Minibinder variants against a D-galactarate dehydratase

Much of this site on the D-galactarate dehydratase from Roseobacteraceae is made of loops, where leucine and proline side chains lie among backbone polar groups and scattered charges. A binder has to cover the nonpolar surface without crowding it or cutting polar groups off from their hydrogen-bond partners. All structures and binding effects described here are computed rather than measured.

The target sequence is: MAEVAPDPELTAAPPPPPAAKTQEALDTTSAAQRAAAAAPAAPEETSKLLGTTVASLGSPTEPGFWLKTPLVKTETKGRVTNKANGKSSAVTLIPIDGPATGGSRMSLPAMRLIEASLTDLTEVEVTLEG

The starting design, an 80-residue minibinder, is: SREERFWRLFKRRLRAVGYSIADISAFGYSERRIRRLVRKAFRAAERIVAKYPGDVERQRNIRRNARSAVINYLVHFRAQ

Computed backbone of the complex, before any changes:
Amino acid sequence: MAEVAPDPELTAAPPPPPAAKTQEALDTTSAAQRAAAAAPAAPEETSKLLGTTVASLGSPTEPGFWLKTPLVKTETKGRVTNKANGKSSAVTLIPIDGPATGGSRMSLPAMRLIEASLTDLTEVEVTLEG
Amino acid sequence: SREERFWRLFKRRLRAVGYSIADISAFGYSERRIRRLVRKAFRAAERIVAKYPGDVERQRNIRRNARSAVINYLVHFRAQ
Repeated sequence: MAEVAPDPELTAAPPPPPAAKTQEALDTTSAAQRAAAAAPAAPEETSKLLGTTVASLGSPTEPGFWLKTPLVKTETKGRVTNKANGKSSAVTLIPIDGPATGGSRMSLPAMRLIEASLTDLTEVEVTLEG
Repeated sequence: SREERFWRLFKRRLRAVGYSIADISAFGYSERRIRRLVRKAFRAAERIVAKYPGDVERQRNIRRNARSAVINYLVHFRAQ
């Protein structure tokens, strides 16, 4: 019996082609990748609340599920939860310089998964997972 | 007004990243639609800013990030 598991690597999606100009074309994640990112952390995984950040759309041409945030100092696995609707996405947390209050940039696929408006600011809770 | 300043800063930042309002219009966004999107972003930013009275640096970052979000949207997506 062959088992096809979702790819756990959150940045494995291919870069979009240069001609991509729609959400659908720019979001190169597969249905399996989206299902894996939306799934809650495995029961054996620990989680730690890092805090709340105000997220906005980052570069849509950078593929995968990520949050560029001052809340971490090293690249690590985490989760963002949209405070307005409770939806969440697993993400790669990527450090950026600046104060913790400076806000964060979120990838297009992660924003779509948590149903965040692409032209708006979204308050999210950030947790470490792993 | 604070809204007019927000619009002027939006245009300044748009130019700084290499685009004019005319360029965005060529992507299919009427100037009226661009103004409406920016006004919506301003109002959303002010709702969040209101949660942080006295935190000037955070308020400034919220407003800046709101302008950047609209710019990132307009320069990467074509109007549908």

The binder meets the target through helix 3, helix 4 and the loop that follows. Each candidate is made from and compared with the baseline, the best design so far.

The first candidate carries Y73F in helix 4, and predicted binding is essentially unchanged. Either ring rests against target L118 and T119, which suggests that the hydroxyl adds little. New contacts elsewhere, including a salt bridge from binder K40 to target D120, bring no net benefit, and the starting design remains the baseline.

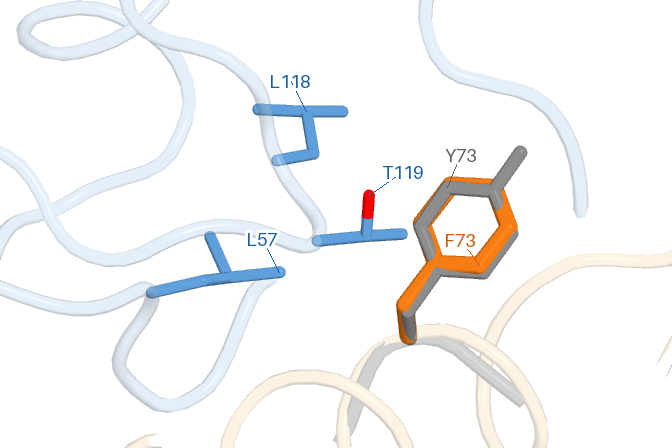
Y73F beside target L57, L118 and T119, with the old side chain in gray, the new one in orange and target residues in blue. Throughout, dashed lines are the polar contacts of just the one model drawn; the discussion ignores those that don't recur across predictions.

R78E, in the loop after helix 4, scores level with the baseline. Glutamate removes a positive charge next to target K21 and adds contact with target T22, which looks favorable on paper. Both residues, though, make the same backbone-to-backbone hydrogen bond with K21, and that may matter more than charge. R78 stays.

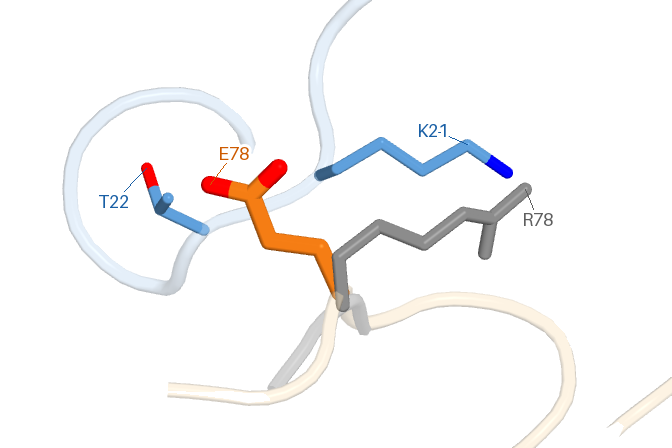
R78E with target K21 and T22.

With R78Q, predicted binding is also about the same. Neutral glutamine keeps the backbone hydrogen bond and the packing against target K21. Positive, negative and neutral side chains thus fare alike, perhaps because water screens their charges, and arginine is retained.

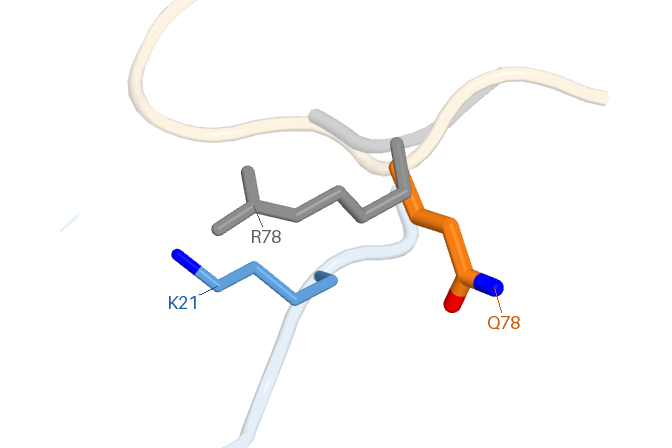
R78Q next to target K21.

R58Q in helix 4 makes no appreciable difference to predicted binding and is not kept. Glutamine lies against target T101 as arginine does, so this contact seems to need no charge. The binder gains some packing on target L121 and E123 elsewhere, to no evident effect.

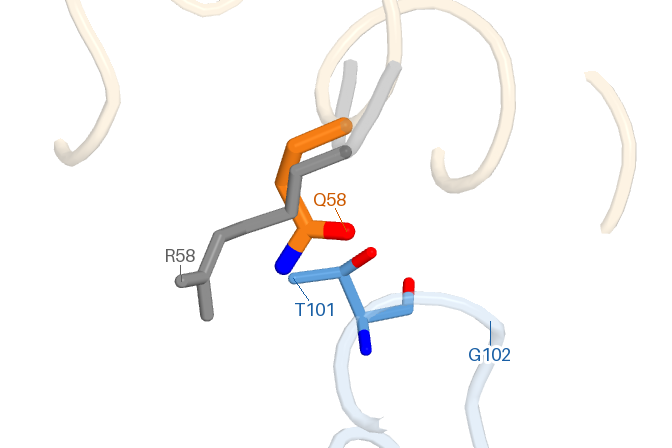
R58Q with target T101 and G102.

A22E, in helix 2, leaves predicted binding unchanged. Neither alanine nor glutamate makes a lasting contact with the target, so the added charge has no obvious partner. The baseline keeps alanine.

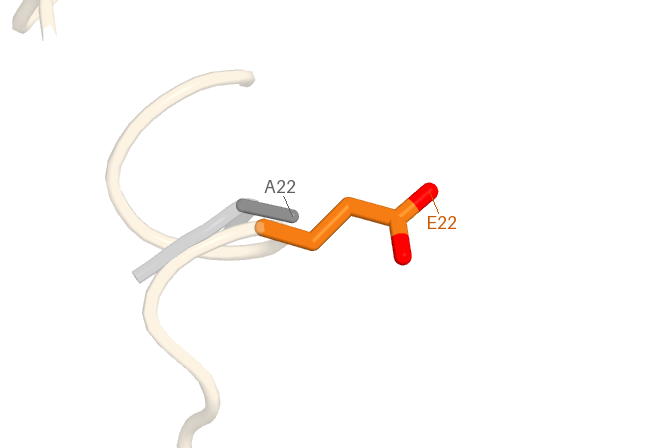
A22E, with no target residue near enough to be drawn.

The candidate with K51Q in helix 3 scores on a par with the baseline. The lysine's salt bridge to target E123 becomes a hydrogen bond from the glutamine amide. A neutral partner apparently serves about as well as a charged one, and K51 stays.

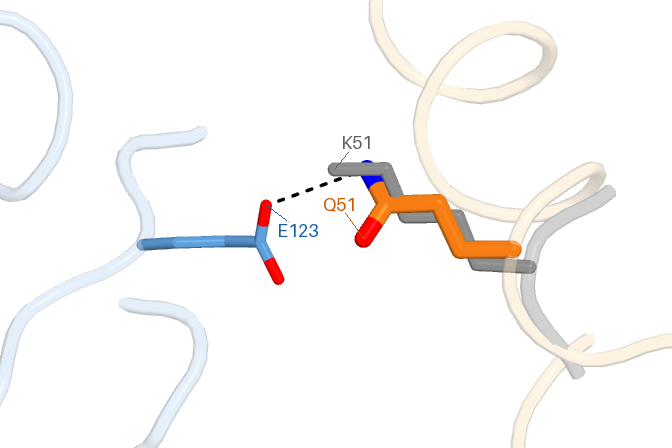
K51Q beside target E123.

F77W, in the loop after helix 4, sharply reduces predicted binding. Phenylalanine sits against target T22, Q23, L26, P60, L108 and L118. Tryptophan keeps the nonpolar members of that group but exchanges T22 and Q23 for target K21 and L57, while binder N61 gains a hydrogen bond to the backbone of target T101. The larger indole probably cannot settle into the same space, and the mutation is dropped.

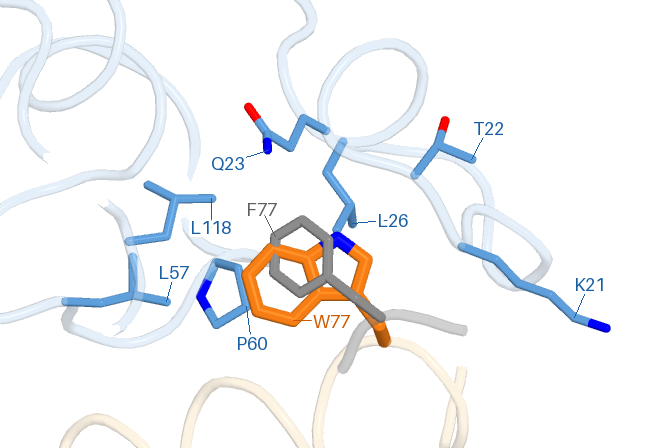
F77W among target K21, T22, Q23, L26, L57, P60 and L118.

I48W, in helix 3, improves predicted binding. Isoleucine touches target V54 and L121, and tryptophan covers both while extending to target E123. Binder N72 also gains contact with target P60. The salt bridge from binder K51 to E123 is lost, but a broad ring over this partly nonpolar surface plausibly more than repays it. This candidate becomes the baseline.

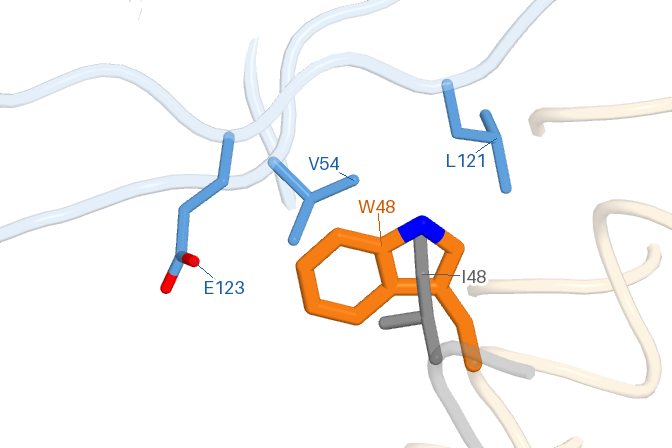
I48W with target V54, L121 and E123.

On that background, F77I scores above the baseline. Of the phenylalanine's partners, isoleucine keeps only target Q23 and L26. Meanwhile, hydrogen bonds form from binder N65 to target R105 and from binder N72 to the backbone of target G58. A smaller residue in the loop may let helix 4 seat better, even though it touches less itself. The baseline now carries I48W and F77I.

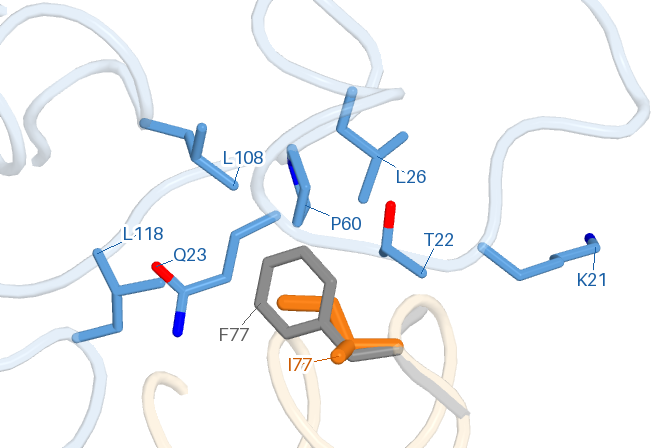
F77I among target K21, T22, Q23, L26, P60, L108 and L118.

A66W, in helix 4, scores far below the baseline and is discarded. Alanine fits against target L121, and tryptophan reaches target D120 as well. Along the helix, binder N65 gains contact with L121, but binder N61 loses target G102, and binder N72 loses its packing on target L57 and its hydrogen bond to target G58. The pattern suggests that the bulky ring wedges the helix out of position.

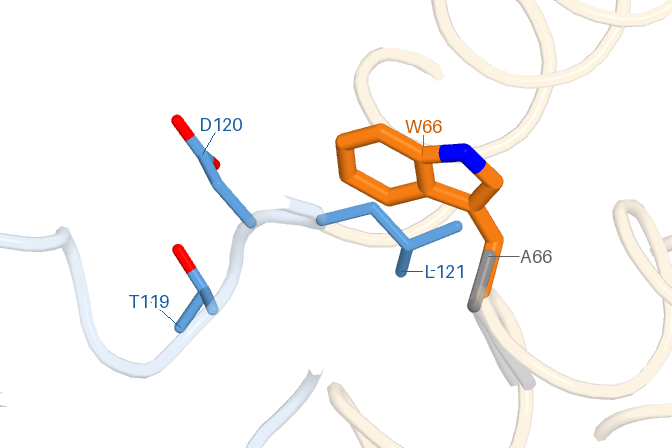
A66W with target T119, D120 and L121.

Predicted binding holds steady with N61L in helix 4. Leucine preserves the asparagine's contact with target G102 and adds target P99. That extra nonpolar contact may be too peripheral to count, and N61 is retained.

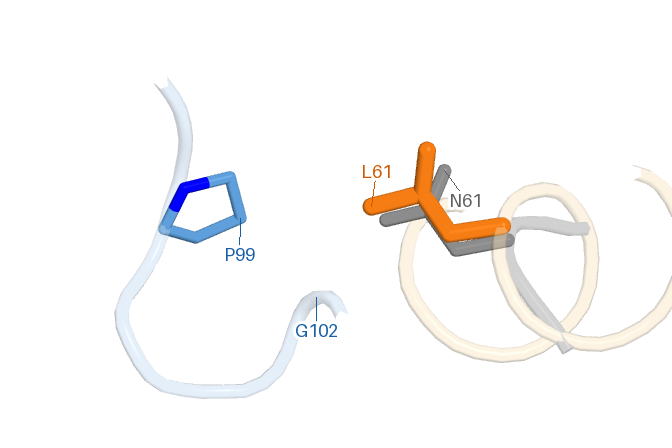
N61L beside target P99 and G102.

With A45M in helix 3, predicted binding is greatly reduced. Alanine only grazes target L121, and methionine makes no consistent target contact, so the contacts do not explain the loss. One possibility is that the longer side chain disturbs the binder's own helix packing. Alanine stays.

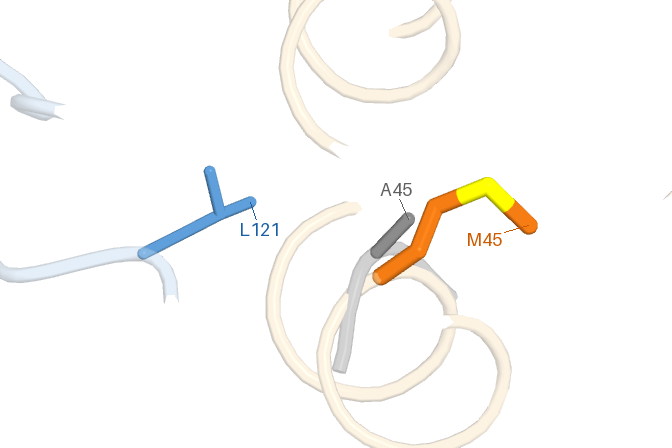
A45M near target L121.

N72L in helix 4 scores about even with the baseline. Asparagine hydrogen-bonds to the backbone of target L57 and G58 and leans on target L57 and P60. Leucine cannot make those bonds but packs against L57, G58 and P60. Nonpolar contact seems to compensate without offering an advantage, so the baseline stands.

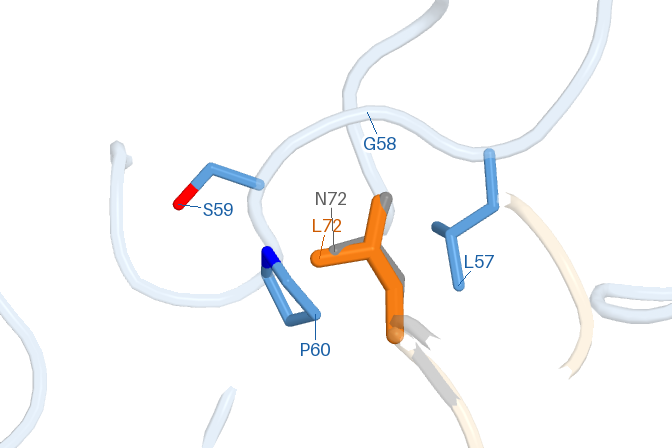
N72L along target L57, G58, S59 and P60.

Back in helix 3, A45L reduces predicted binding, though less severely than methionine does. Leucine likewise finds no stable target contact in place of the alanine's slight touch on target L121. The hydrogen bond from binder N72 to target G58 disappears, but N72L gives that up without penalty. A shortage of room around position 45 is the likelier cause, and alanine is kept.

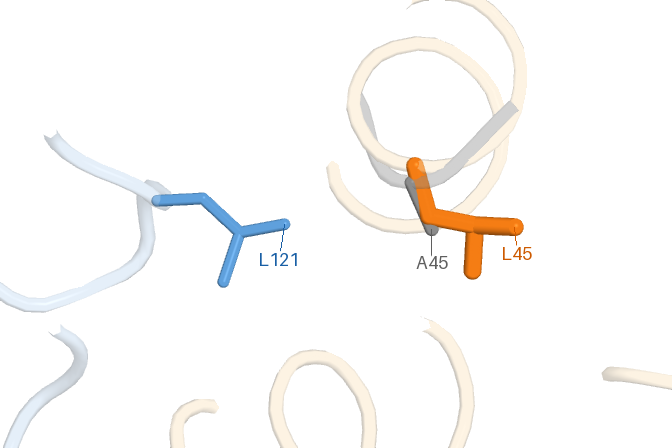
A45L near target L121.

The loop mutation I77W scores far below the baseline. Tryptophan retains the isoleucine's contacts with target Q23 and L26 and adds target K21, T22, P60, L108 and L118. A longer contact list need not mean a better fit. The order here is isoleucine, then phenylalanine, then tryptophan, consistent with a penalty for bulk, and I77 stays.

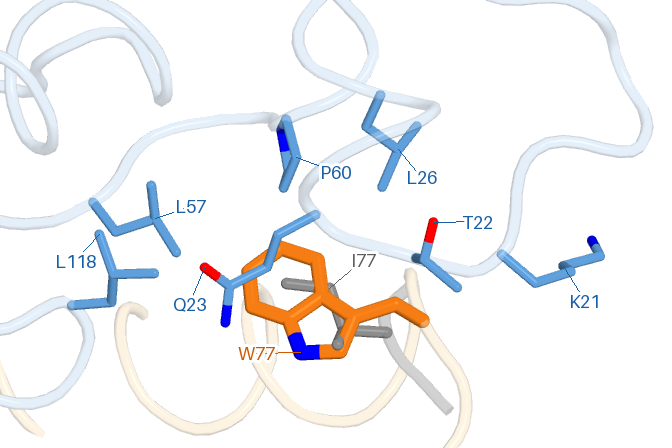
I77W among target K21, T22, Q23, L26, L57, P60 and L118.

E57Q, early in helix 4, has little effect on predicted binding. Glutamate just brushes target P99, while glutamine has no persistent partner, and binder N61 slips off target G102. This edge of the interface appears tolerant, and the mutation is not carried forward.

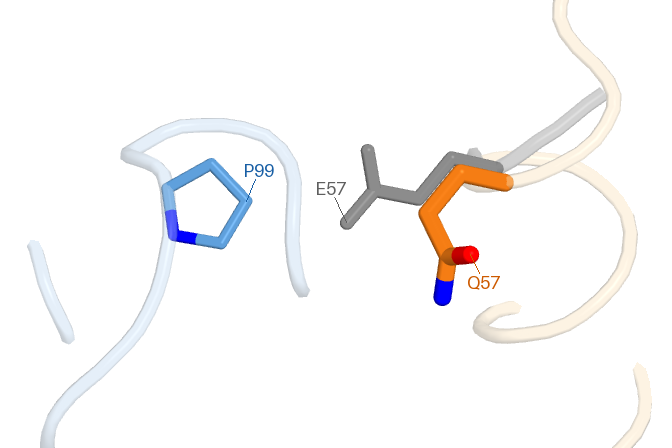
E57Q near target P99.

For V70Y in helix 4, predicted binding is reduced. Valine scarcely reaches target T119, whereas tyrosine packs against it, and contacts appear between binder N65 and target R105 and between binder Y73 and target L57. These gains do not account for the decline, which may reflect the cost of accommodating a large ring. Valine remains.

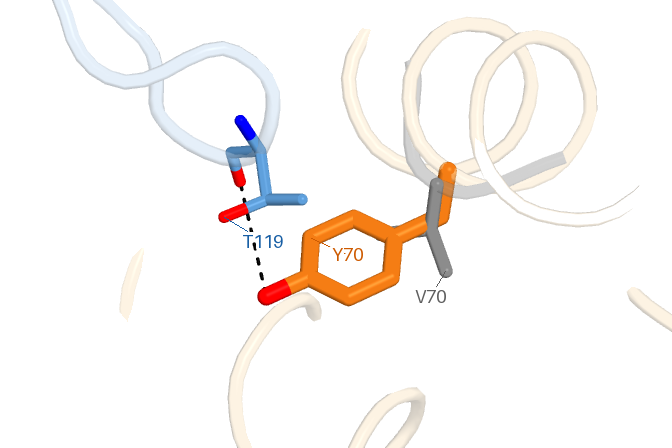
V70Y beside target T119.

H76L, at the end of helix 4, brings a large reduction in predicted binding. Histidine lies against target P60, and leucine keeps that contact while adding target T61, so the contacts offer no clear explanation. Flat aromatic rings often stack well on proline, and leucine may lack the shape or polarity suited to this spot. Histidine is kept.

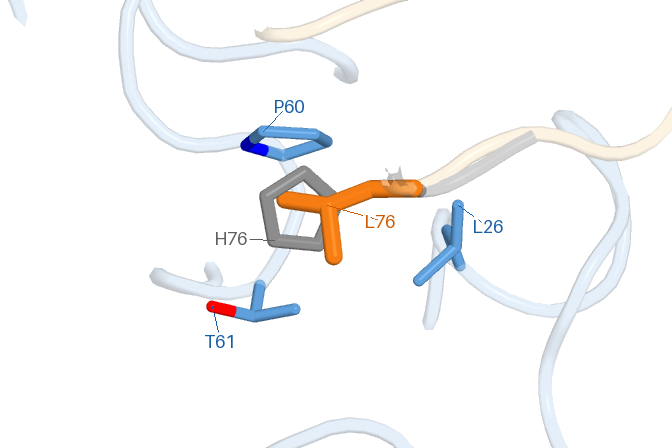
H76L with target L26, P60 and T61.

N72Y in helix 4 leaves predicted binding much as it is. Tyrosine gives up the asparagine's hydrogen bonds to the target backbone and lies along target L57, G58, S59 and P60. As with leucine, packing appears to substitute for hydrogen bonding, and the baseline keeps N72.

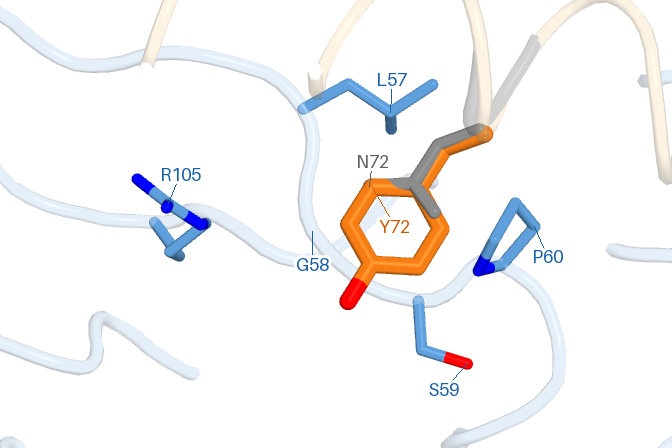
N72Y with target L57, G58, S59, P60 and R105.

The best design overall combines I48W and F77I. It scores far above the starting design, and its interface is predicted with confidence.

Its sequence is: SREERFWRLFKRRLRAVGYSIADISAFGYSERRIRRLVRKAFRAAERWVAKYPGDVERQRNIRRNARSAVINYLVHIRAQ

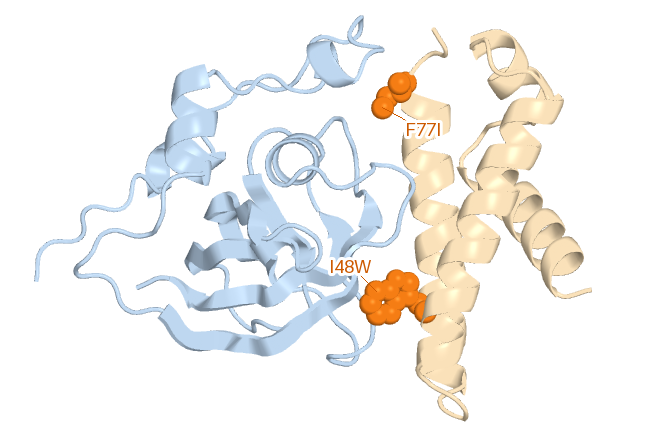
The final complex, with the target in pale blue, the binder in pale orange and the side chains changed by I48W and F77I as orange spheres.

Against this target, the predictions favor a binder that lays helix 4 along the target's loops, with support from helix 3 and the terminal loop. They prefer broad tryptophan at binder position 48, over target V54, L121 and E123, and compact isoleucine at 77, against target Q23 and L26. They also favor keeping histidine at 76 against target P60, alanine at 45 and 66 near target L121, and valine at 70. Binder N65 hydrogen-bonds to target R105 and the backbone of target G102, although no candidate tests its replacement.

Other binder positions allow more choice. Tyrosine or phenylalanine serves at 73, over target L118 and T119, and position 72 accepts either hydrogen bonding or packing along target L57 to P60. The charge changes tried at binder positions 22, 51, 57, 58 and 78 make little predicted difference. What the predictions disfavor is tryptophan at 77, leucine at 76, and added bulk at 45, 66 or 70, even where the new side chain touches more of the target.